Researcher: The target is the CBM6 domain of a putative beta-glucuronidase from Formosa agariphila: VDISAEEGVLTGAAKPSREAHRFKGSGFVDFKGGEGSITWYQENDGEPGDYSIRFRYMHNNHGKLHPMKLYVNDEYVRTIEFEPTGGWEKEWKFVPTIIVLQSGANNIKLETTGESGPFIDELFID

The starting antibody Fv, numbered sequentially along each chain, is: VH: QVQLVQSGAEVKKPGASVKVSCKAFGYTFTDYGMHWVRQAPGQGLEWVGWIGRNGSRTRYAQKFQGRVTMTRDTSISTAYMELSRLRSDDTAVYYCARLNAGQYLRFDSWGQGTMVTVSS VL: DIQMTQSPSSVSASVGDRVTIACQASQYIDDYLNWYQQRPGKAPQLLIYKASTLYSGVPSRFSGSGSGTDFTLTINSLQPEDFATYYCQQATDLSTTFGGGTKLEIK

Modeller: All structures and binding outcomes here are computed, not measured.

Researcher: VH Arg57 lies against target Pro48, Gly49 and Tyr51 and hydrogen-bonds to Asp50's backbone. VL Tyr32 meets target Pro96 and bonds to Phe94's backbone. Does VH R57Y + VL Y32W improve complementarity?

Modeller: No, predicted binding worsens sharply. No reliable pose emerges, so neither edit can be singled out.

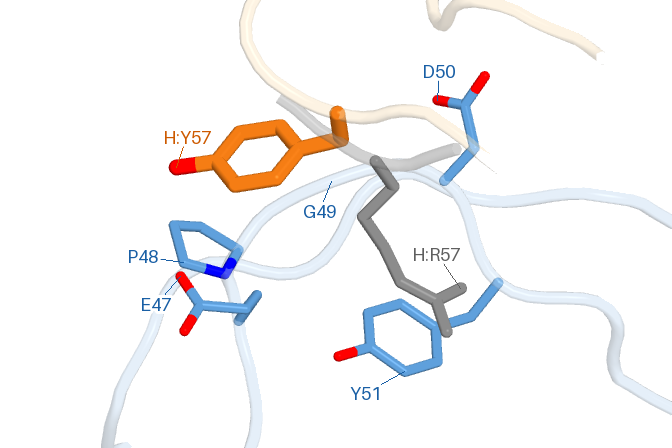
VH R57Y near target Glu47 through Tyr51, with the old side chain gray, the new orange and the target blue. Each close-up shows one of several predicted models, with close polar atoms joined by dashes; a bond that most other predictions lack is treated as absent in the text.

Researcher: VH Gln103 rests on target Ile80, Glu81 and Val95 and bonds to Glu81's backbone. If I replace it along with Arg57, in VH R57N + Q103K, does binding go down?

Modeller: Yes, it drops steeply in the prediction, and the placement is uncertain. Both old side chains bond to target backbone, which their replacements may fail to do.

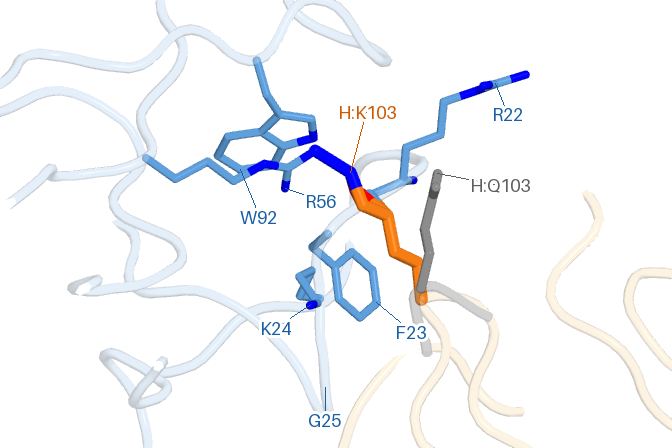
VH Q103K, with the old binder overlaid on the new pose, near target Arg22, Phe23, Arg56 and Trp92.

Researcher: VH Tyr104 grazes target Glu81 and Glu83, while VL Tyr32 covers target Pro96. Is VH Y104K + VL Y32V a stronger binder than the parent sequence?

Modeller: No, it is predicted to be much weaker. Without a trustworthy pose, the cause stays open.

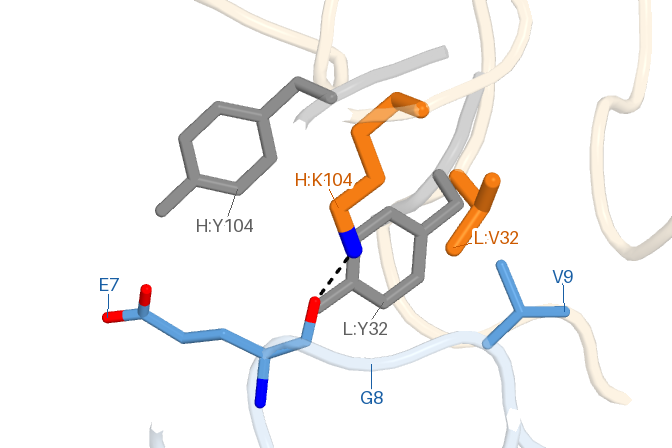
VH Y104K + VL Y32V, with the old binder overlaid on the new pose, near target Glu7, Gly8 and Val9.

Researcher: VH Ala101's backbone bonds to target Arg78, and VL Asp30 forms a salt bridge with target Lys93. Where does VH A101G + VL D30Y land?

Modeller: Below the parent sequence, as modelled. VL Tyr30 meets target Val95 and Pro96, but the pose shifts. VH Gly101 only brushes target Asp50, which loses its contacts with VH Trp50 and Arg53. Glycine's flexibility or tyrosine's bulk could be responsible.

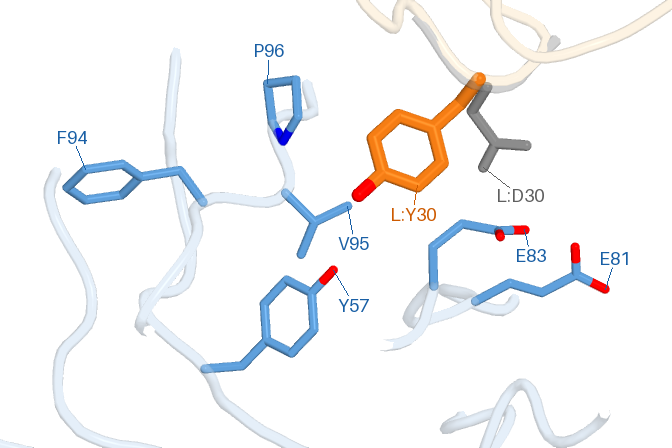
VL D30Y, with the old binder overlaid on the new pose, near target Phe94, Val95 and Pro96.

Researcher: VH Ala101 has that Arg78 bond, and VL Thr92 skims target Pro96. What's the effect of VH A101P + VL T92I?

Modeller: Positive, by prediction, so this becomes the parent sequence. Both positions keep their contacts, while VH Gln103 slips off target Ile80, so contacts don't explain the gain. Proline may stiffen CDR-H3 helpfully, but its effect isn't isolated.

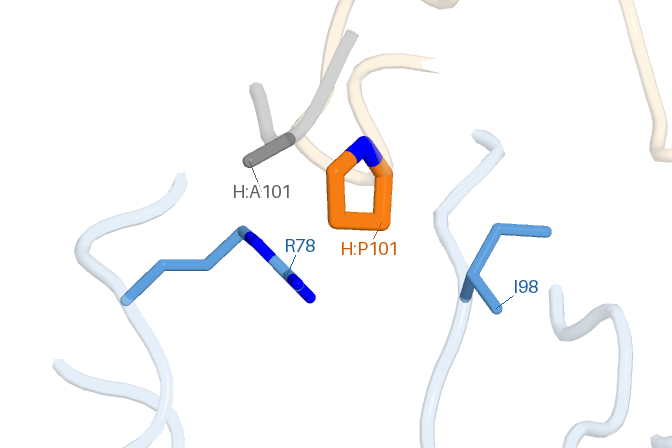
VH A101P beside target Arg78 and Ile98.

Researcher: Neither VH Leu99 nor VL Asp31 now touches the target steadily. Does VH L99F + VL D31S improve the fit?

Modeller: No, computed binding is about unchanged, and the parent sequence stays. VH Phe99 reaches target Ile98 as VH Leu105 and VL Leu94 leave it, perhaps an even trade.

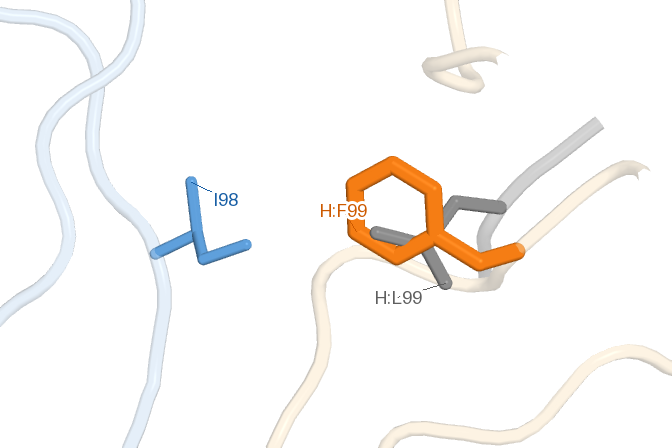
VH L99F beside target Ile98.

Researcher: VH Arg57 still holds target Pro48 through Tyr51, and VL Asp30 pairs with target Lys93. If I introduce VH R57V + VL D30E, does binding go down?

Modeller: Yes, the predicted drop is large. VH Val57 touches target Glu47, Gly49 and Tyr51, but its side chain cannot hydrogen-bond to Asp50. VL Glu30 contacts target Lys93 and bonds to Phe94's backbone, without the salt bridge. The lost polar links probably outweigh the gains.

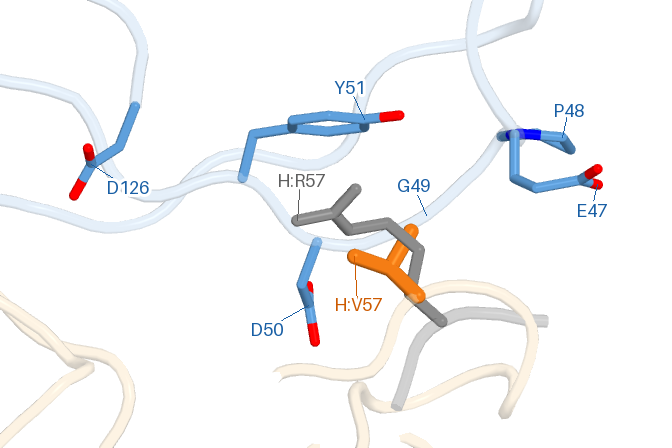
VH R57V near target Glu47 through Tyr51.

Researcher: VH Gly102's backbone bonds to target Thr97, while VL Asp31 has no steady partner. Is VH G102T + VL D31L stronger?

Modeller: Yes, it is predicted stronger, and both edits carry forward. VH Thr102 only grazes target Arg78 and Thr97, but VL Leu31 settles against target Glu83, and VH Arg59 gains a salt bridge to target Asp126. Replacing an acid near Glu83 with nonpolar packing plausibly helps.

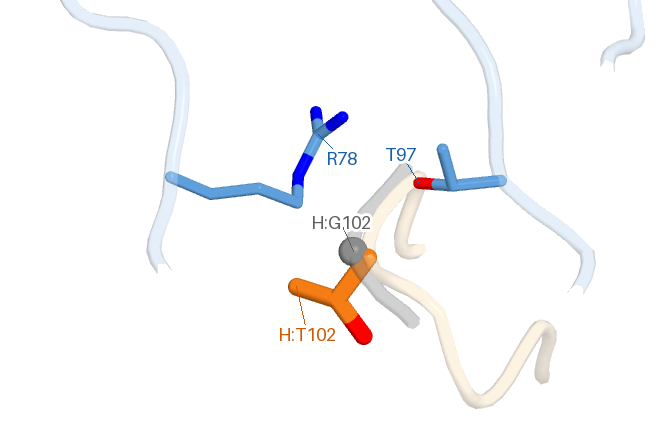
VH G102T beside target Arg78 and Thr97.

Researcher: VH Gln103 bonds to target Glu81's backbone, and VL Ile92 skims target Pro96. Where does VH Q103H + VL I92Y land?

Modeller: Far below the parent sequence in the prediction, with no dependable pose. Either ring might be hard to accommodate.

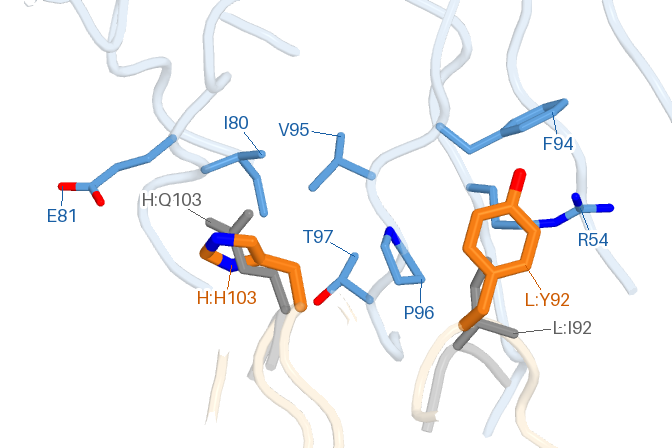
VH Q103H + VL I92Y near target Ile80, Glu81, Val95 and Pro96.

Researcher: VH Thr102 brushes target Arg78 and Thr97, next to that same glutamine. What's the effect of VH T102G + Q103E?

Modeller: Strongly negative, as computed. VH Glu103 keeps the backbone bond but puts a negative charge beside target Glu81, so repulsion is a likely cause. VH Gly102 makes only faint contact, and VL Lys50 loses its salt bridge to target Glu83.

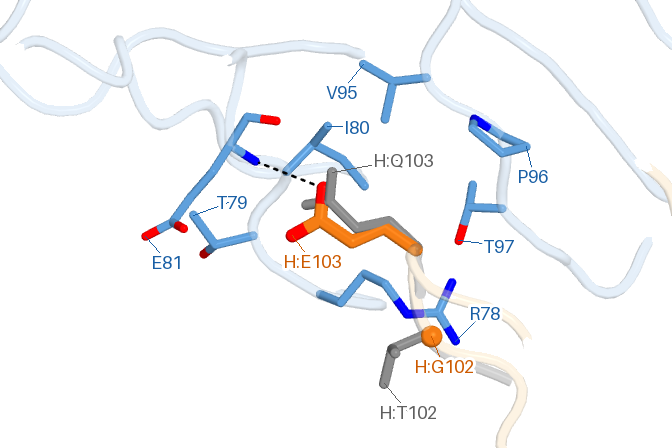
VH T102G + Q103E near target Arg78, Glu81 and Thr97.

Researcher: Starting from those same contacts, does VH T102V + Q103D improve complementarity?

Modeller: No, modelled binding worsens greatly. VH Val102 leans on target Arg78, but VH Asp103 loses the bond to target Glu81 and the close packing. Aspartate is probably too short, besides being acidic.

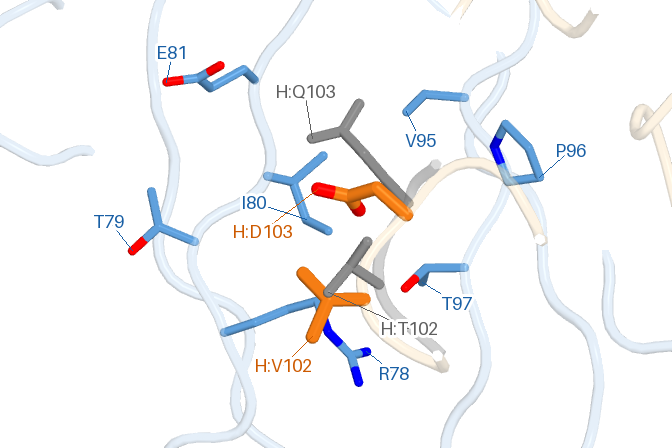
VH T102V + Q103D near target Arg78, Ile80 and Glu81.

Researcher: VH Arg59 pairs with target Asp126, and VH Gln103 holds target Glu81. With VH R59W + Q103H, does binding go down?

Modeller: Yes, predicted binding falls heavily, and no pose is convincing. Tryptophan cannot form the salt bridge, and histidine has now featured in two poor rounds, though never alone.

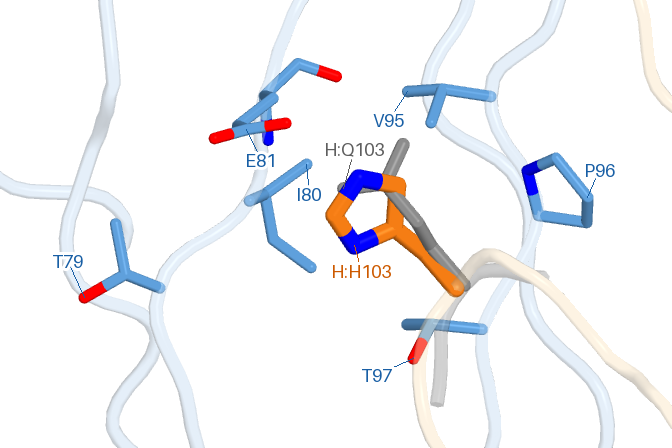
VH Q103H near target Ile80, Glu81 and Val95.

Researcher: Given VH Arg59's salt bridge and VL Tyr32's contact with target Pro96, is VH R59K + VL Y32V stronger?

Modeller: No, it is computed to be far weaker. Lysine keeps the bridge and valine still meets Pro96, so the contacts offer little explanation. Tyrosine's broad ring and hydroxyl may matter.

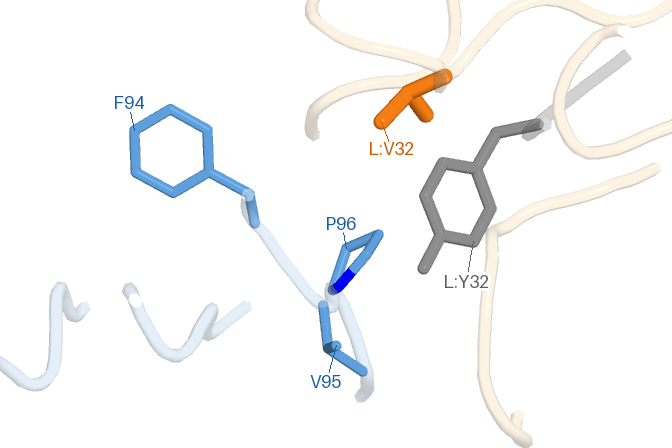
VL Y32V beside target Phe94, Val95 and Pro96.

Researcher: VH Leu99 just reaches target Ile98, and VH Thr102 grazes target Arg78 and Thr97. Where does VH L99F + T102G land?

Modeller: Slightly above the parent sequence in the prediction, so both edits are kept. VH Phe99 packs against target Ile98, while the restored glycine touches lightly. The larger hydrophobic surface may help, though only modestly, given the earlier neutral round with L99F.

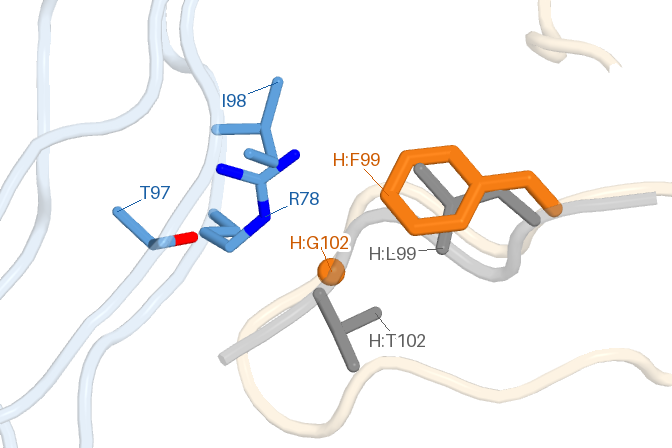
VH L99F + T102G near target Arg78, Thr97 and Ile98.

Researcher: VH Pro101's backbone bonds to target Arg78, and VL Tyr32 rests on target Pro96. What's the effect of VH P101S + VL Y32F?

Modeller: Very negative, as predicted, with the pose unresolved. Losing proline's rigidity, tyrosine's hydroxyl or both could account for it.

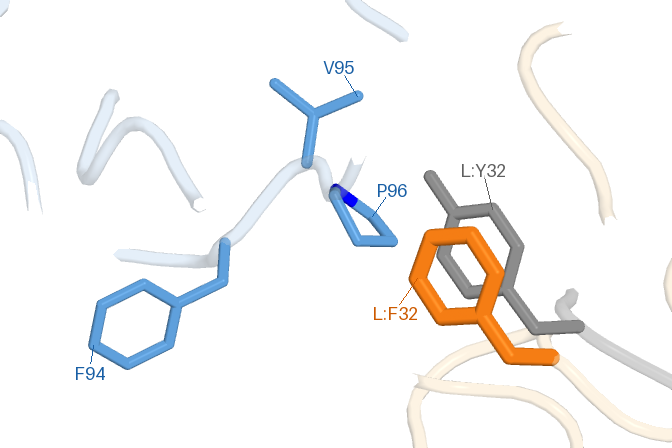
VL Y32F beside target Phe94, Val95 and Pro96.

Researcher: VH Gln103 sits on target Ile80, Glu81 and Val95, and VL Leu31 on target Glu83. Does VH Q103N + VL L31K improve the fit?

Modeller: No, expected binding is much worse. VL Lys31 gains a salt bridge to target Glu83, but VH Asn103 has no steady contact and VH Pro101 loses its bond to target Arg78. The shorter amide apparently cannot reach as glutamine does.

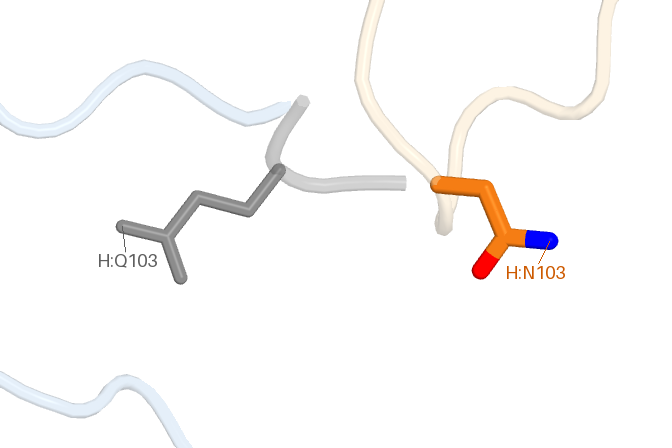
VH Q103N, with the old binder overlaid on the new pose and no target residue near enough to draw.

Researcher: VH Arg53 has a backbone bond and salt bridge to target Asp50, but sits near positive target Arg78. VH Arg59 pairs with target Asp126. If I introduce VH R53H + R59K, does binding go down?

Modeller: Yes, it drops in the prediction. VH Lys59 keeps its bridge. VH His53 keeps the backbone bond and touches target Asp50 and Val100, but loses the charge pairing, which may matter more than relieving the repulsion.

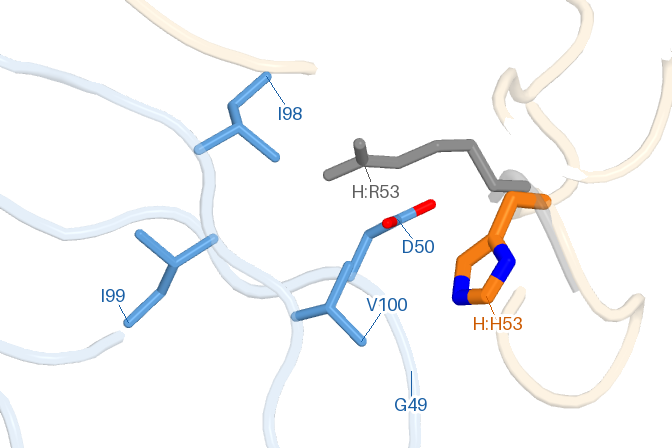
VH R53H near target Asp50 and Val100.

Researcher: Which design is best overall?

Modeller: The one carrying VH L99F + A101P and VL D31L + T92I, predicted to bind far better than the start, with a confidently modelled interface: VH: QVQLVQSGAEVKKPGASVKVSCKAFGYTFTDYGMHWVRQAPGQGLEWVGWIGRNGSRTRYAQKFQGRVTMTRDTSISTAYMELSRLRSDDTAVYYCARFNPGQYLRFDSWGQGTMVTVSS VL: DIQMTQSPSSVSASVGDRVTIACQASQYIDLYLNWYQQRPGKAPQLLIYKASTLYSGVPSRFSGSGSGTDFTLTINSLQPEDFATYYCQQAIDLSTTFGGGTKLEIK

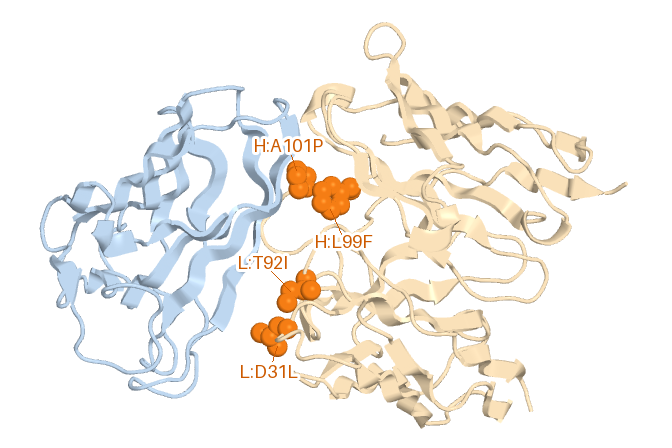
The whole final complex, with the target pale blue, the binder pale orange and side chains that differ from the start as orange spheres.

Researcher: What does this target want from a binder?

Modeller: Edits come in pairs, so individual preferences are inferred. The predictions favor long polar side chains that reach the target's backbone: VH Arg57 at Asp50 and neutral VH Gln103 at Glu81. They favor positive charges facing its acids, with VH Arg53 at Asp50, VH Arg59 at Asp126 and VL Lys50 at Glu81 and Glu83.

They also favor hydrophobic cover for target Ile98 from VH Phe99, VH Leu105 and VL Leu94, along with VL Tyr32 on target Pro96, VL Leu31 against target Glu83 and a rigid VH Pro101 by target Arg78.

Avoid adding acids near target Glu81 and Glu83, and be wary of replacing VH Arg57, VH Gln103 or VL Tyr32. Every round that changes one of them, even conservatively, is predicted to bind far worse.